# Minibinder variants against holo-[acyl-carrier-protein] synthase

The target was holo-[acyl-carrier-protein] synthase from Streptococcus uberis.

Target sequence: MIIGHGIDLQEISAVEKAYKRQPRFAQKVLTQKEFDIFEAYKGKRQISYLAGRWSAKEAFAKAMGTGIGNLSFQDIEVLSDEKGKPFINRSPFTGKAWISISHSGDFVQSSVILEEEK

Starting binder sequence: SMNAAEAFMLFLEIGLESEDEARRTGDKSKLERGMERFMEIARREARDPRELQKAKIWASMMIAFYSQ

Backbone model:
């Protein structure tokens, strides 16, 4: 049963501006595994990655609503499989969490669906 | 009024500065008051309820992050 859904739309250039002004933003938002991947990217791909993970965590928070209490950026980990498809590797939600991330122009959009196994 | 990009930048500026002060002084209330100041501005300047919802999420997540 689907019990939550969240969508987020994020301007990539806003994230770029934030990162340039406050590089610590990336370490606040990204888990260690995400940060290692971020550092391996360069240029616009690096910024698009950061924006995507930020948007994904916002979408997750919207899907959870008020049900999780103290949700931190670091409690949510979004990795990619062998084909580059994003998935939620770790979160405080005990059921299945589904994610999609799409980039177009200066925007990234993330969608999260929370599903109870019962 | 303040657009979404300006709100995001303001959130980071206040949040990171307030967190630094909280860690330096050992006083979590510095971060909490910083996030209250950000939310006061967001309530006044937000153009629609969805922008305000995002601001609330950001502030809550910053405070939760500090506790880790």
């Amino acid at each position: 049963m689907i019990i939550g859904h969240g969508i987020d739309l994020q301007e990539i250039s806003a994230v770029e501006k934030a990162y340039k002004r406050q590089p610590r933003f990336a370490q606040k938002v990204l888990t260690q595994k995400e940060f290692d991947i971020f550092e391996a990217y360069k240029g616009k791909r690096q910024i698009s990655y950061l924006a995507g993970r930020w948007s994904a965590k916002e979408a997750f928070a919207k899907a959870m609503g008020t049900g999780i209490g103290n949700l931190s950026f670091q409690d949510i980990e979004v990795l990619s499989d062998e084909k580059g498809k994003p998935f939620i590797n770790r979160s405080p939600f005990t059921g299945k969490a589904w994610i999609s991330i799409s980039h177009s122009g200066d925007f990234v959009q993330s969608s999260v669906i929370l599903e109870e196994e019962k | 009024s303040m657009n979404a990009a300006e709100a995001f930048m303001l959130f980071l500026e206040i949040g990171l500065e307030s967190e630094d002060e909280a860690r330096r002084t050992g006083d979590k209330s510095k971060l909490e008051r910083g996030m209250e100041r950000f939310m006061e501005i967001a309530r006044r300047e937000a153009r629609d309820p969805r922008e305000l919802q995002k601001a609330k999420i950001w502030a809550s997540m910053m405070i939760a992050f500090y506790s880790q």

All structures were computer models, and all effects on binding were predicted from them rather than measured.

## Along binder helices 1 and 3

Glutamine in place of the binder's Ile57 was evaluated against the starting design, and the predicted effect on binding was strongly unfavorable. From helix 3, the isoleucine had rested against target Ala61 and Lys62, whereas the variant could not be placed reliably on the target. A polar amide probably made a poor partner for the alanine methyl group and the hydrocarbon stem of the lysine.

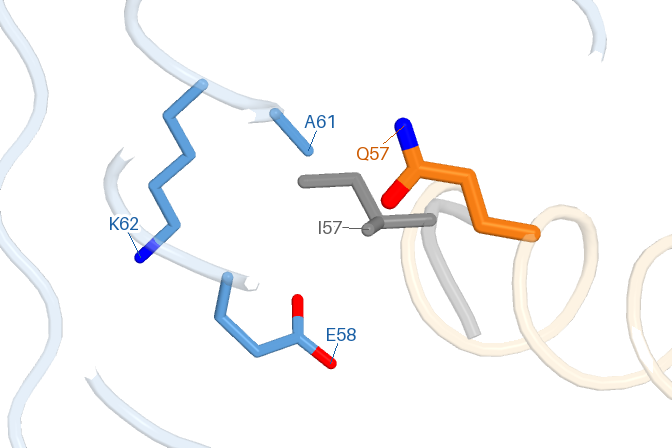
Glutamine (orange) in place of binder Ile57 (gray), with target Glu58, Ala61 and Lys62 in blue. Here and below, any dashes link polar atoms that lie close in one sampled model; the text goes by what most predictions agree on, which may be fewer bonds.

Histidine was put in place of Phe11 on binder helix 1. The computed outcome was a steep decline, so the starting design remained the incumbent. Phe11 had only grazed target Trp54 and Phe73, yet the variant had no dependable bound arrangement. Such light contact did not explain the loss, though the ring may have supported the binder's own packing.

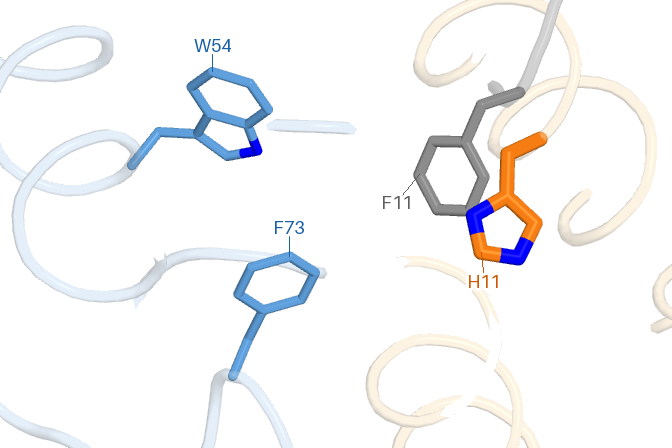
Histidine in place of binder Phe11, with target Trp54 and Phe73.

The variant with phenylalanine in place of binder Leu16 was predicted to associate far more readily, and it became the incumbent. On helix 1, leucine had touched target Gln22 and Lys28; phenylalanine kept both and also reached Arg24 and Phe25. Elsewhere, binder Met61 gained contact with target Ser72, and binder Met62 with target Lys28. The broad ring probably filled the space among the target's aromatic and long polar side chains more completely.

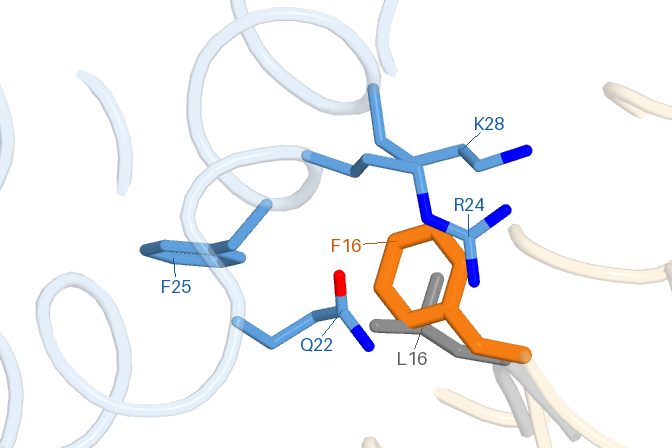
Phenylalanine in place of binder Leu16, with target Gln22, Arg24, Phe25 and Lys28.

Histidine in place of Phe16 and methionine in place of Trp58 were assessed together in the binder, and the prediction was strongly unfavorable. Phe16 had covered the patch around target Phe25, while Trp58, on helix 3, had lain against target Trp54 and hydrogen-bonded to target Glu58. No trustworthy complex emerged for the variant. Both mutations reduced nonpolar surface, but their effects could not be separated.

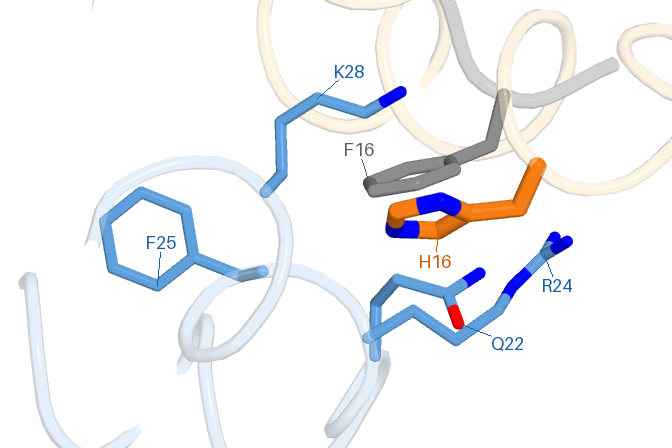
Histidine in place of binder Phe16, with the variant laid onto the earlier design's pose beside target Gln22, Arg24, Phe25 and Lys28.

Valine was introduced in place of Met61 on binder helix 3. Predicted binding fell sharply. Methionine had stretched across target Leu71, Ser72 and Phe73, and without it the binder's position was uncertain. Valine, short and branched near the backbone, probably lacked the reach for that surface and was less suited to a helix.

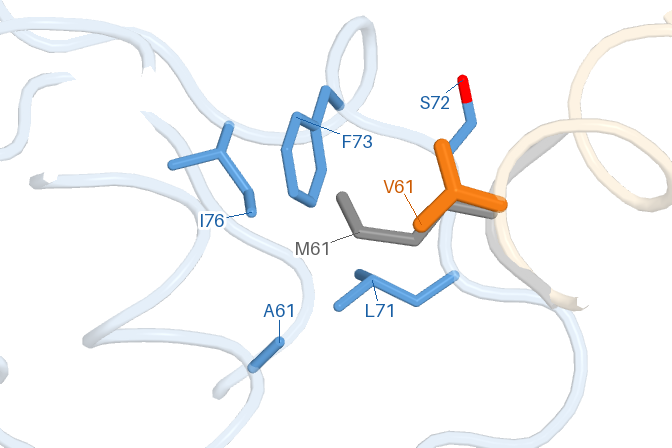
Valine in place of binder Met61, with target Ala61, Leu71, Ser72, Phe73 and Ile76.

A binder carrying phenylalanine in place of Trp58 and threonine in place of Gln68 was expected to associate far less readily than the incumbent. Phe58 met target Phe25, Trp54 and Phe73 but lacked tryptophan's ring NH for the hydrogen bond to target Glu58. At the binder's tip, Thr68 lost glutamine's hydrogen bonds to target Ser72 and Asp75, and other contacts were reshuffled. The missing polar bonds plausibly outweighed the new packing, although neither mutation was tested alone.

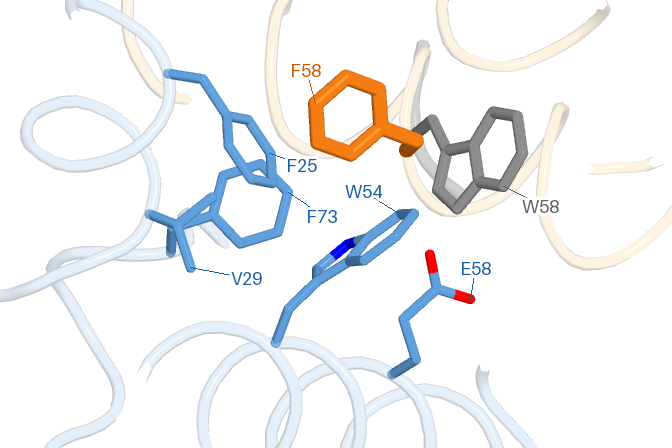
Phenylalanine in place of binder Trp58, with target Phe25, Val29, Trp54, Glu58 and Phe73.

## Around the target's Asn70 loop and its basic residues

Methionine in place of binder Ala64 was evaluated, and the computed call was strongly unfavorable. From helix 3, alanine had sat against target Asn70 and Ser72; methionine lay along Gly69, Asn70 and Leu71 instead. Binder Ile57 lost contact with target Ala61, as did binder Met61 with target Ser72. Accommodating this particular side chain seemed to disturb packing further along the helix.

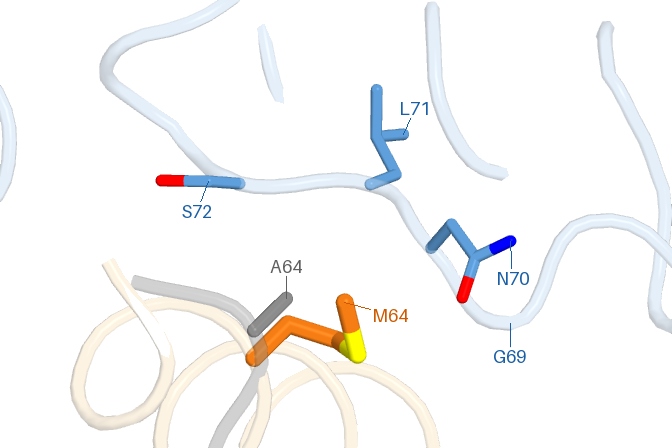
Methionine in place of binder Ala64, with target Gly69, Asn70, Leu71 and Ser72.

The binder received glutamate in place of Phe16. The modelled result was a large decline in binding. Glutamate formed a salt bridge with target Lys28 but gave up the ring's packing across target Gln22, Arg24, Phe25 and Lys28. Binder Gln68 also lost its hydrogen bonds to the target. A complementary charge apparently could not make up for leaving this surface uncovered.

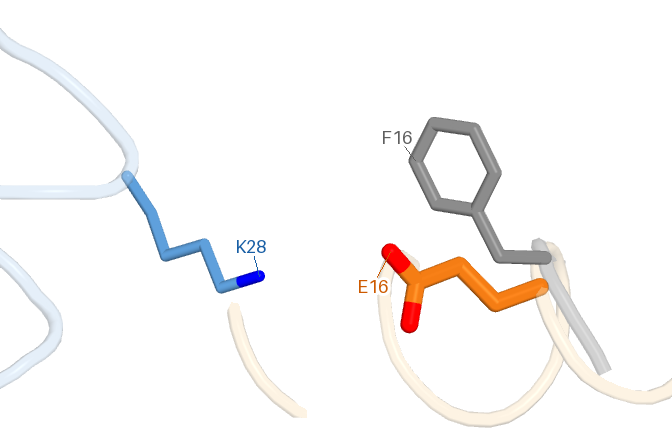
Glutamate in place of binder Phe16, with the old binder laid onto the new pose beside target Lys28.

With valine in place of Trp58 and leucine in place of Met61, the binder was predicted to associate much less readily than the incumbent. The original pair had engaged target Trp54, Glu58 and the stretch from Leu71 to Phe73, and the variant found no convincing placement. Lost bulk and a lost hydrogen-bond donor were plausible causes, but leucine's share of the decline remained unknown.

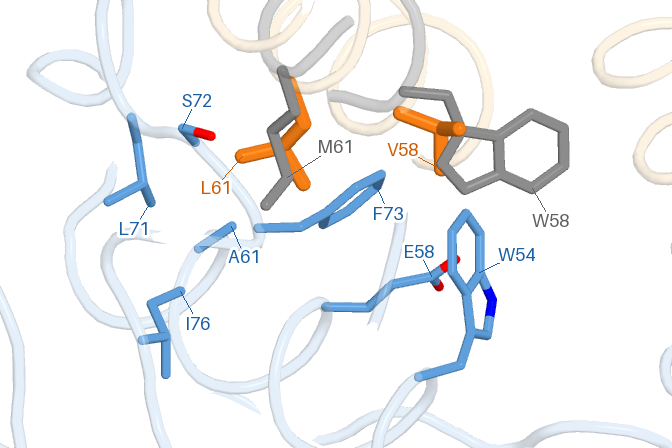
Valine in place of binder Trp58 and leucine in place of binder Met61, with target residues including Trp54, Glu58, Leu71 and Phe73.

Glutamine in place of binder Glu13 and lysine in place of binder Gln53 were evaluated as a pair, and the prediction was unfavorable. Glu13, on helix 1, had formed a salt bridge with target Arg21, and Gln53, on helix 3, had leaned on target Lys62. Neither replacement held a lasting target contact. Both made the binder more positive near basic target residues, so either could have contributed.

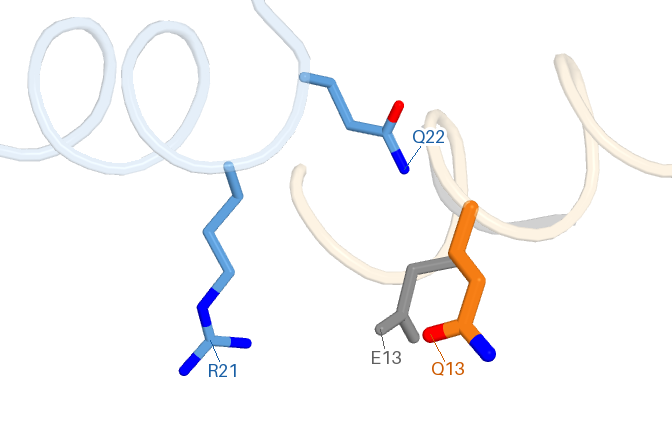
Glutamine in place of binder Glu13, with target Arg21 and Gln22.

Tryptophan was put in place of the binder's Glu13. The outcome for predicted binding was a severe decline. Where glutamate had paired with target Arg21, the variant offered a bulky, uncharged ring, and its complex could not be modelled with confidence. The ring may have fitted poorly here, since the missing salt bridge alone did not clearly account for so large a drop.

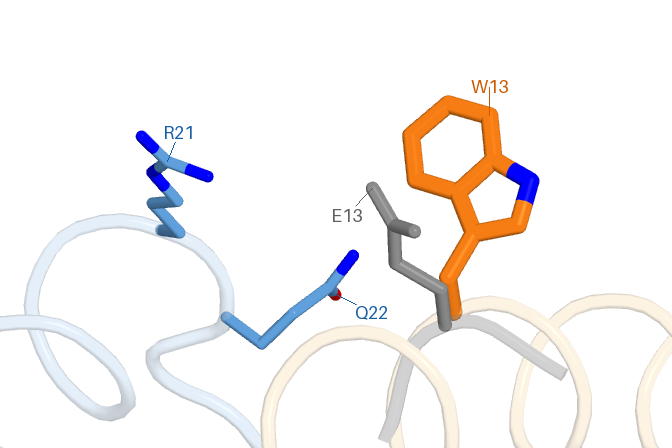
Tryptophan in place of binder Glu13, with target Arg21 and Gln22.

The variant with glutamine in place of binder Phe65 was computed to associate more readily and became the incumbent, retaining Phe16. On helix 3, Phe65 had pressed against target Lys28 and Gln74. Glutamine hydrogen-bonded to the backbone of target Lys28, Phe73 and Gln74 while fitting against Ser72, Phe73 and Gln74. Its amide, able to both donate and accept hydrogen bonds, probably satisfied backbone groups that a phenyl ring could only cover.

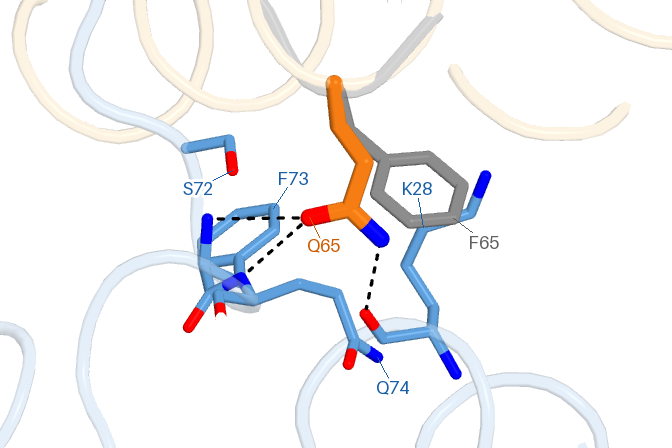
Glutamine in place of binder Phe65, with target Lys28, Ser72, Phe73 and Gln74.

## The face of binder helix 1 and the ends of helix 3

Glutamate in place of Phe8 and aspartate in place of Ala64 were assessed together in the binder, and the predicted effect was unfavorable. Phe8, on helix 1, had nestled among target Val15, Ala18, Phe25 and Trp54. Glu8 instead hydrogen-bonded to target Gln10 and Trp54, close to the like charge of target Glu58. Binder Asp64 touched target Asn70 and Leu71 and hydrogen-bonded to their backbone. Lost nonpolar packing and charge repulsion may have outweighed the new bonds, though neither mutation was isolated.

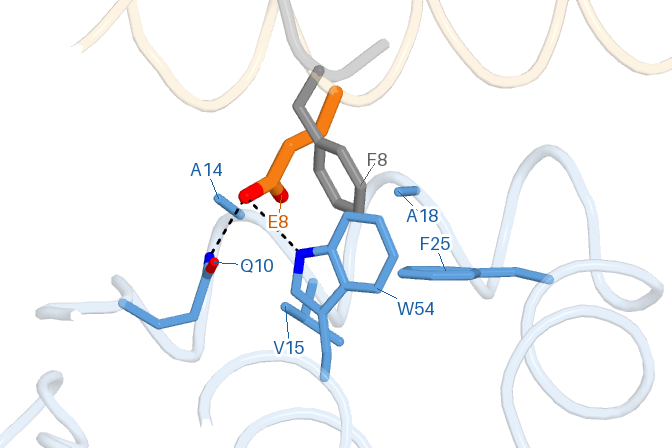
Glutamate in place of binder Phe8, with target Gln10, Ala14, Val15, Ala18, Phe25 and Trp54.

Glutamine was introduced in place of binder Ala64. Predicted binding was essentially unchanged, and the incumbent kept alanine. Glutamine preserved the contacts with target Asn70 and Ser72 and added Leu71. Size alone therefore seemed not to explain the earlier methionine result; polarity may have mattered, as may the neighboring Gln65 that the binder had since acquired.

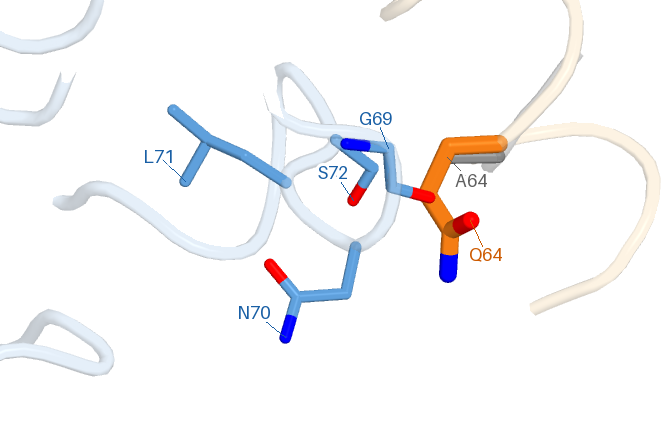
Glutamine in place of binder Ala64, with target Gly69, Asn70, Leu71 and Ser72.

A variant with leucine in place of Met9 on binder helix 1 was expected to associate about as readily as the incumbent and was not kept. Methionine had touched target Ala18 and Arg21, and leucine reached Lys17 as well. Meanwhile, binder Glu13 lost its salt bridge to target Arg21, and binder Lys54 came near the like charge of target Lys62. These shifts were presumably minor or offset one another.

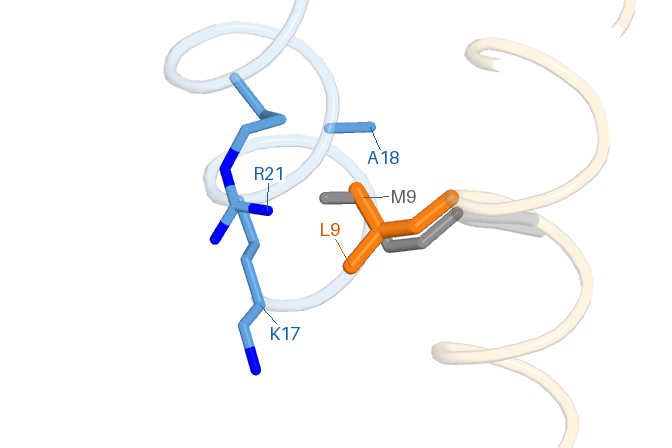
Leucine in place of binder Met9, with target Lys17, Ala18 and Arg21.

Arginine in place of binder Phe16 was evaluated, and the computed verdict was strongly unfavorable. Unlike the ring, arginine found no stable partner on the target. The binder shifted, its Phe8 leaving target Val15 and Ala18 and its Leu12 leaving target Ala18. A positive side chain was probably ill suited to a patch flanked by target Arg24 and Lys28, compounding the loss of aromatic packing.

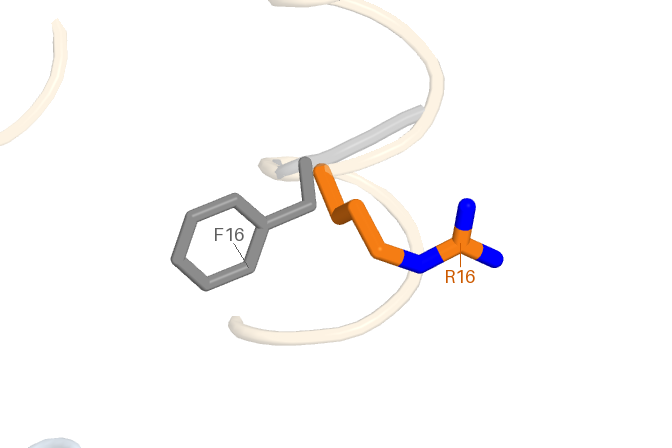
Arginine in place of binder Phe16, with the old binder laid onto the new pose and no target residue near enough to draw.

The binder received leucine in place of Phe8 and valine in place of Leu12. The predicted outcome was an improvement, and both were carried forward. Leu8 kept the contacts with target Val15, Ala18, Phe25 and Trp54 and added Ala14. Val12 stayed on target Phe25 and traded Ala18 for Gln22. Binder Ala5 also reached target Ala14, while binder Met9 left target Ala18. The smaller nonpolar pair may have let helix 1 seat more snugly, but neither could be credited alone.

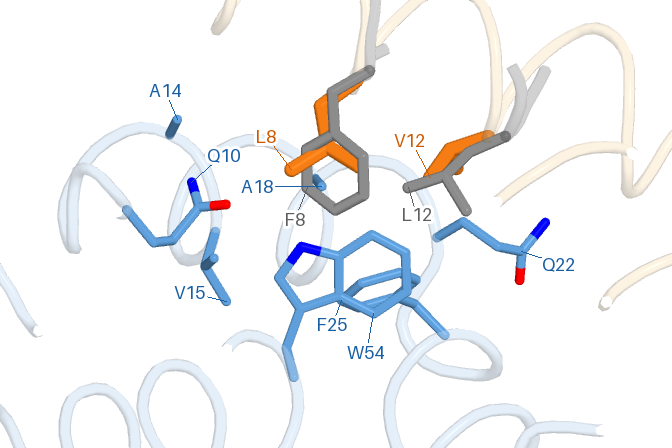
Leucine in place of binder Phe8 and valine in place of binder Leu12, with target residues including Ala14, Val15, Ala18, Gln22, Phe25 and Trp54.

With aspartate in place of Glu13 and glutamate in place of Gln53, the binder was predicted to associate about as readily as the incumbent, which was retained. Asp13 kept the salt bridge to target Arg21 without glutamate's additional packing. Glu53 only brushed target Lys62, on which glutamine had rested. Favorable charge near these basic residues may have compensated for the lighter contact.

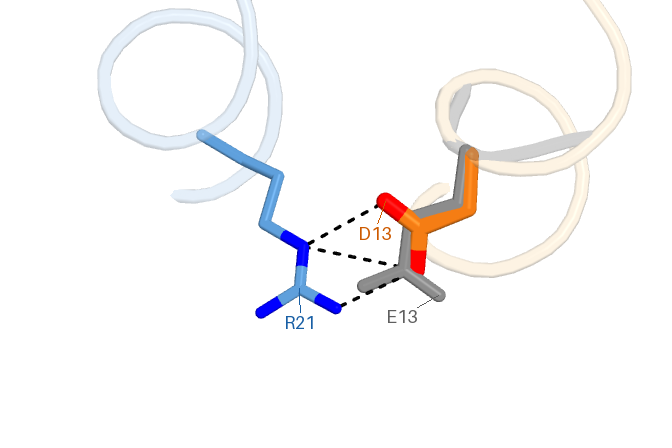
Aspartate in place of binder Glu13, with target Arg21.

## The whole interface

The best design carried leucine in place of Phe8, valine in place of Leu12, phenylalanine in place of Leu16 and glutamine in place of Phe65. Its predicted binding was far better than that of the starting design, and its interface was modelled with confidence.

Final binder sequence: SMNAAEALMLFVEIGFESEDEARRTGDKSKLERGMERFMEIARREARDPRELQKAKIWASMMIAQYSQ

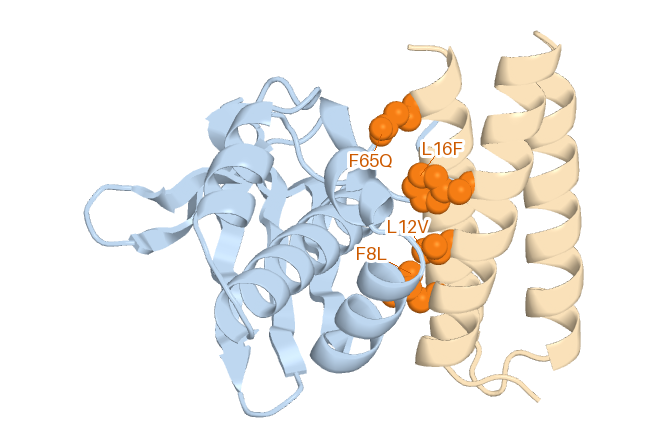
The final complex, with the target in pale blue, the binder in pale orange and the side chains that differ from the start as orange spheres.

On binder helix 1, the predictions favored nonpolar side chains around target Phe25. The clearest preference was for phenylalanine at position 16, where leucine, glutamate and arginine all ranked far lower. Positions 8 and 12 did best as a leucine and valine pair. Position 13 suited an acidic residue facing target Arg21, and the untested binder Glu19 and Asp20 made further salt bridges to target Lys28 and Arg24.

On binder helix 3, the predictions favored isoleucine at 57 against target Ala61 and Lys62, long, flexible methionine at 61 against target Leu71 to Phe73, and glutamine at 65 to hydrogen-bond with the target backbone. Binder Trp58 and the terminal Gln68 also appeared worth keeping for their hydrogen bonds, although they were changed only in double mutants. Binder position 9 tolerated leucine, and position 64 tolerated glutamine.

The predictions argued against charge at binder position 16, histidine at 11, tryptophan at 13, glutamine at 57, valine at 61 and methionine at 64. Overall, they favored new polar bonds that came with close packing, and disfavored those gained at the expense of the nonpolar contacts around target Phe25.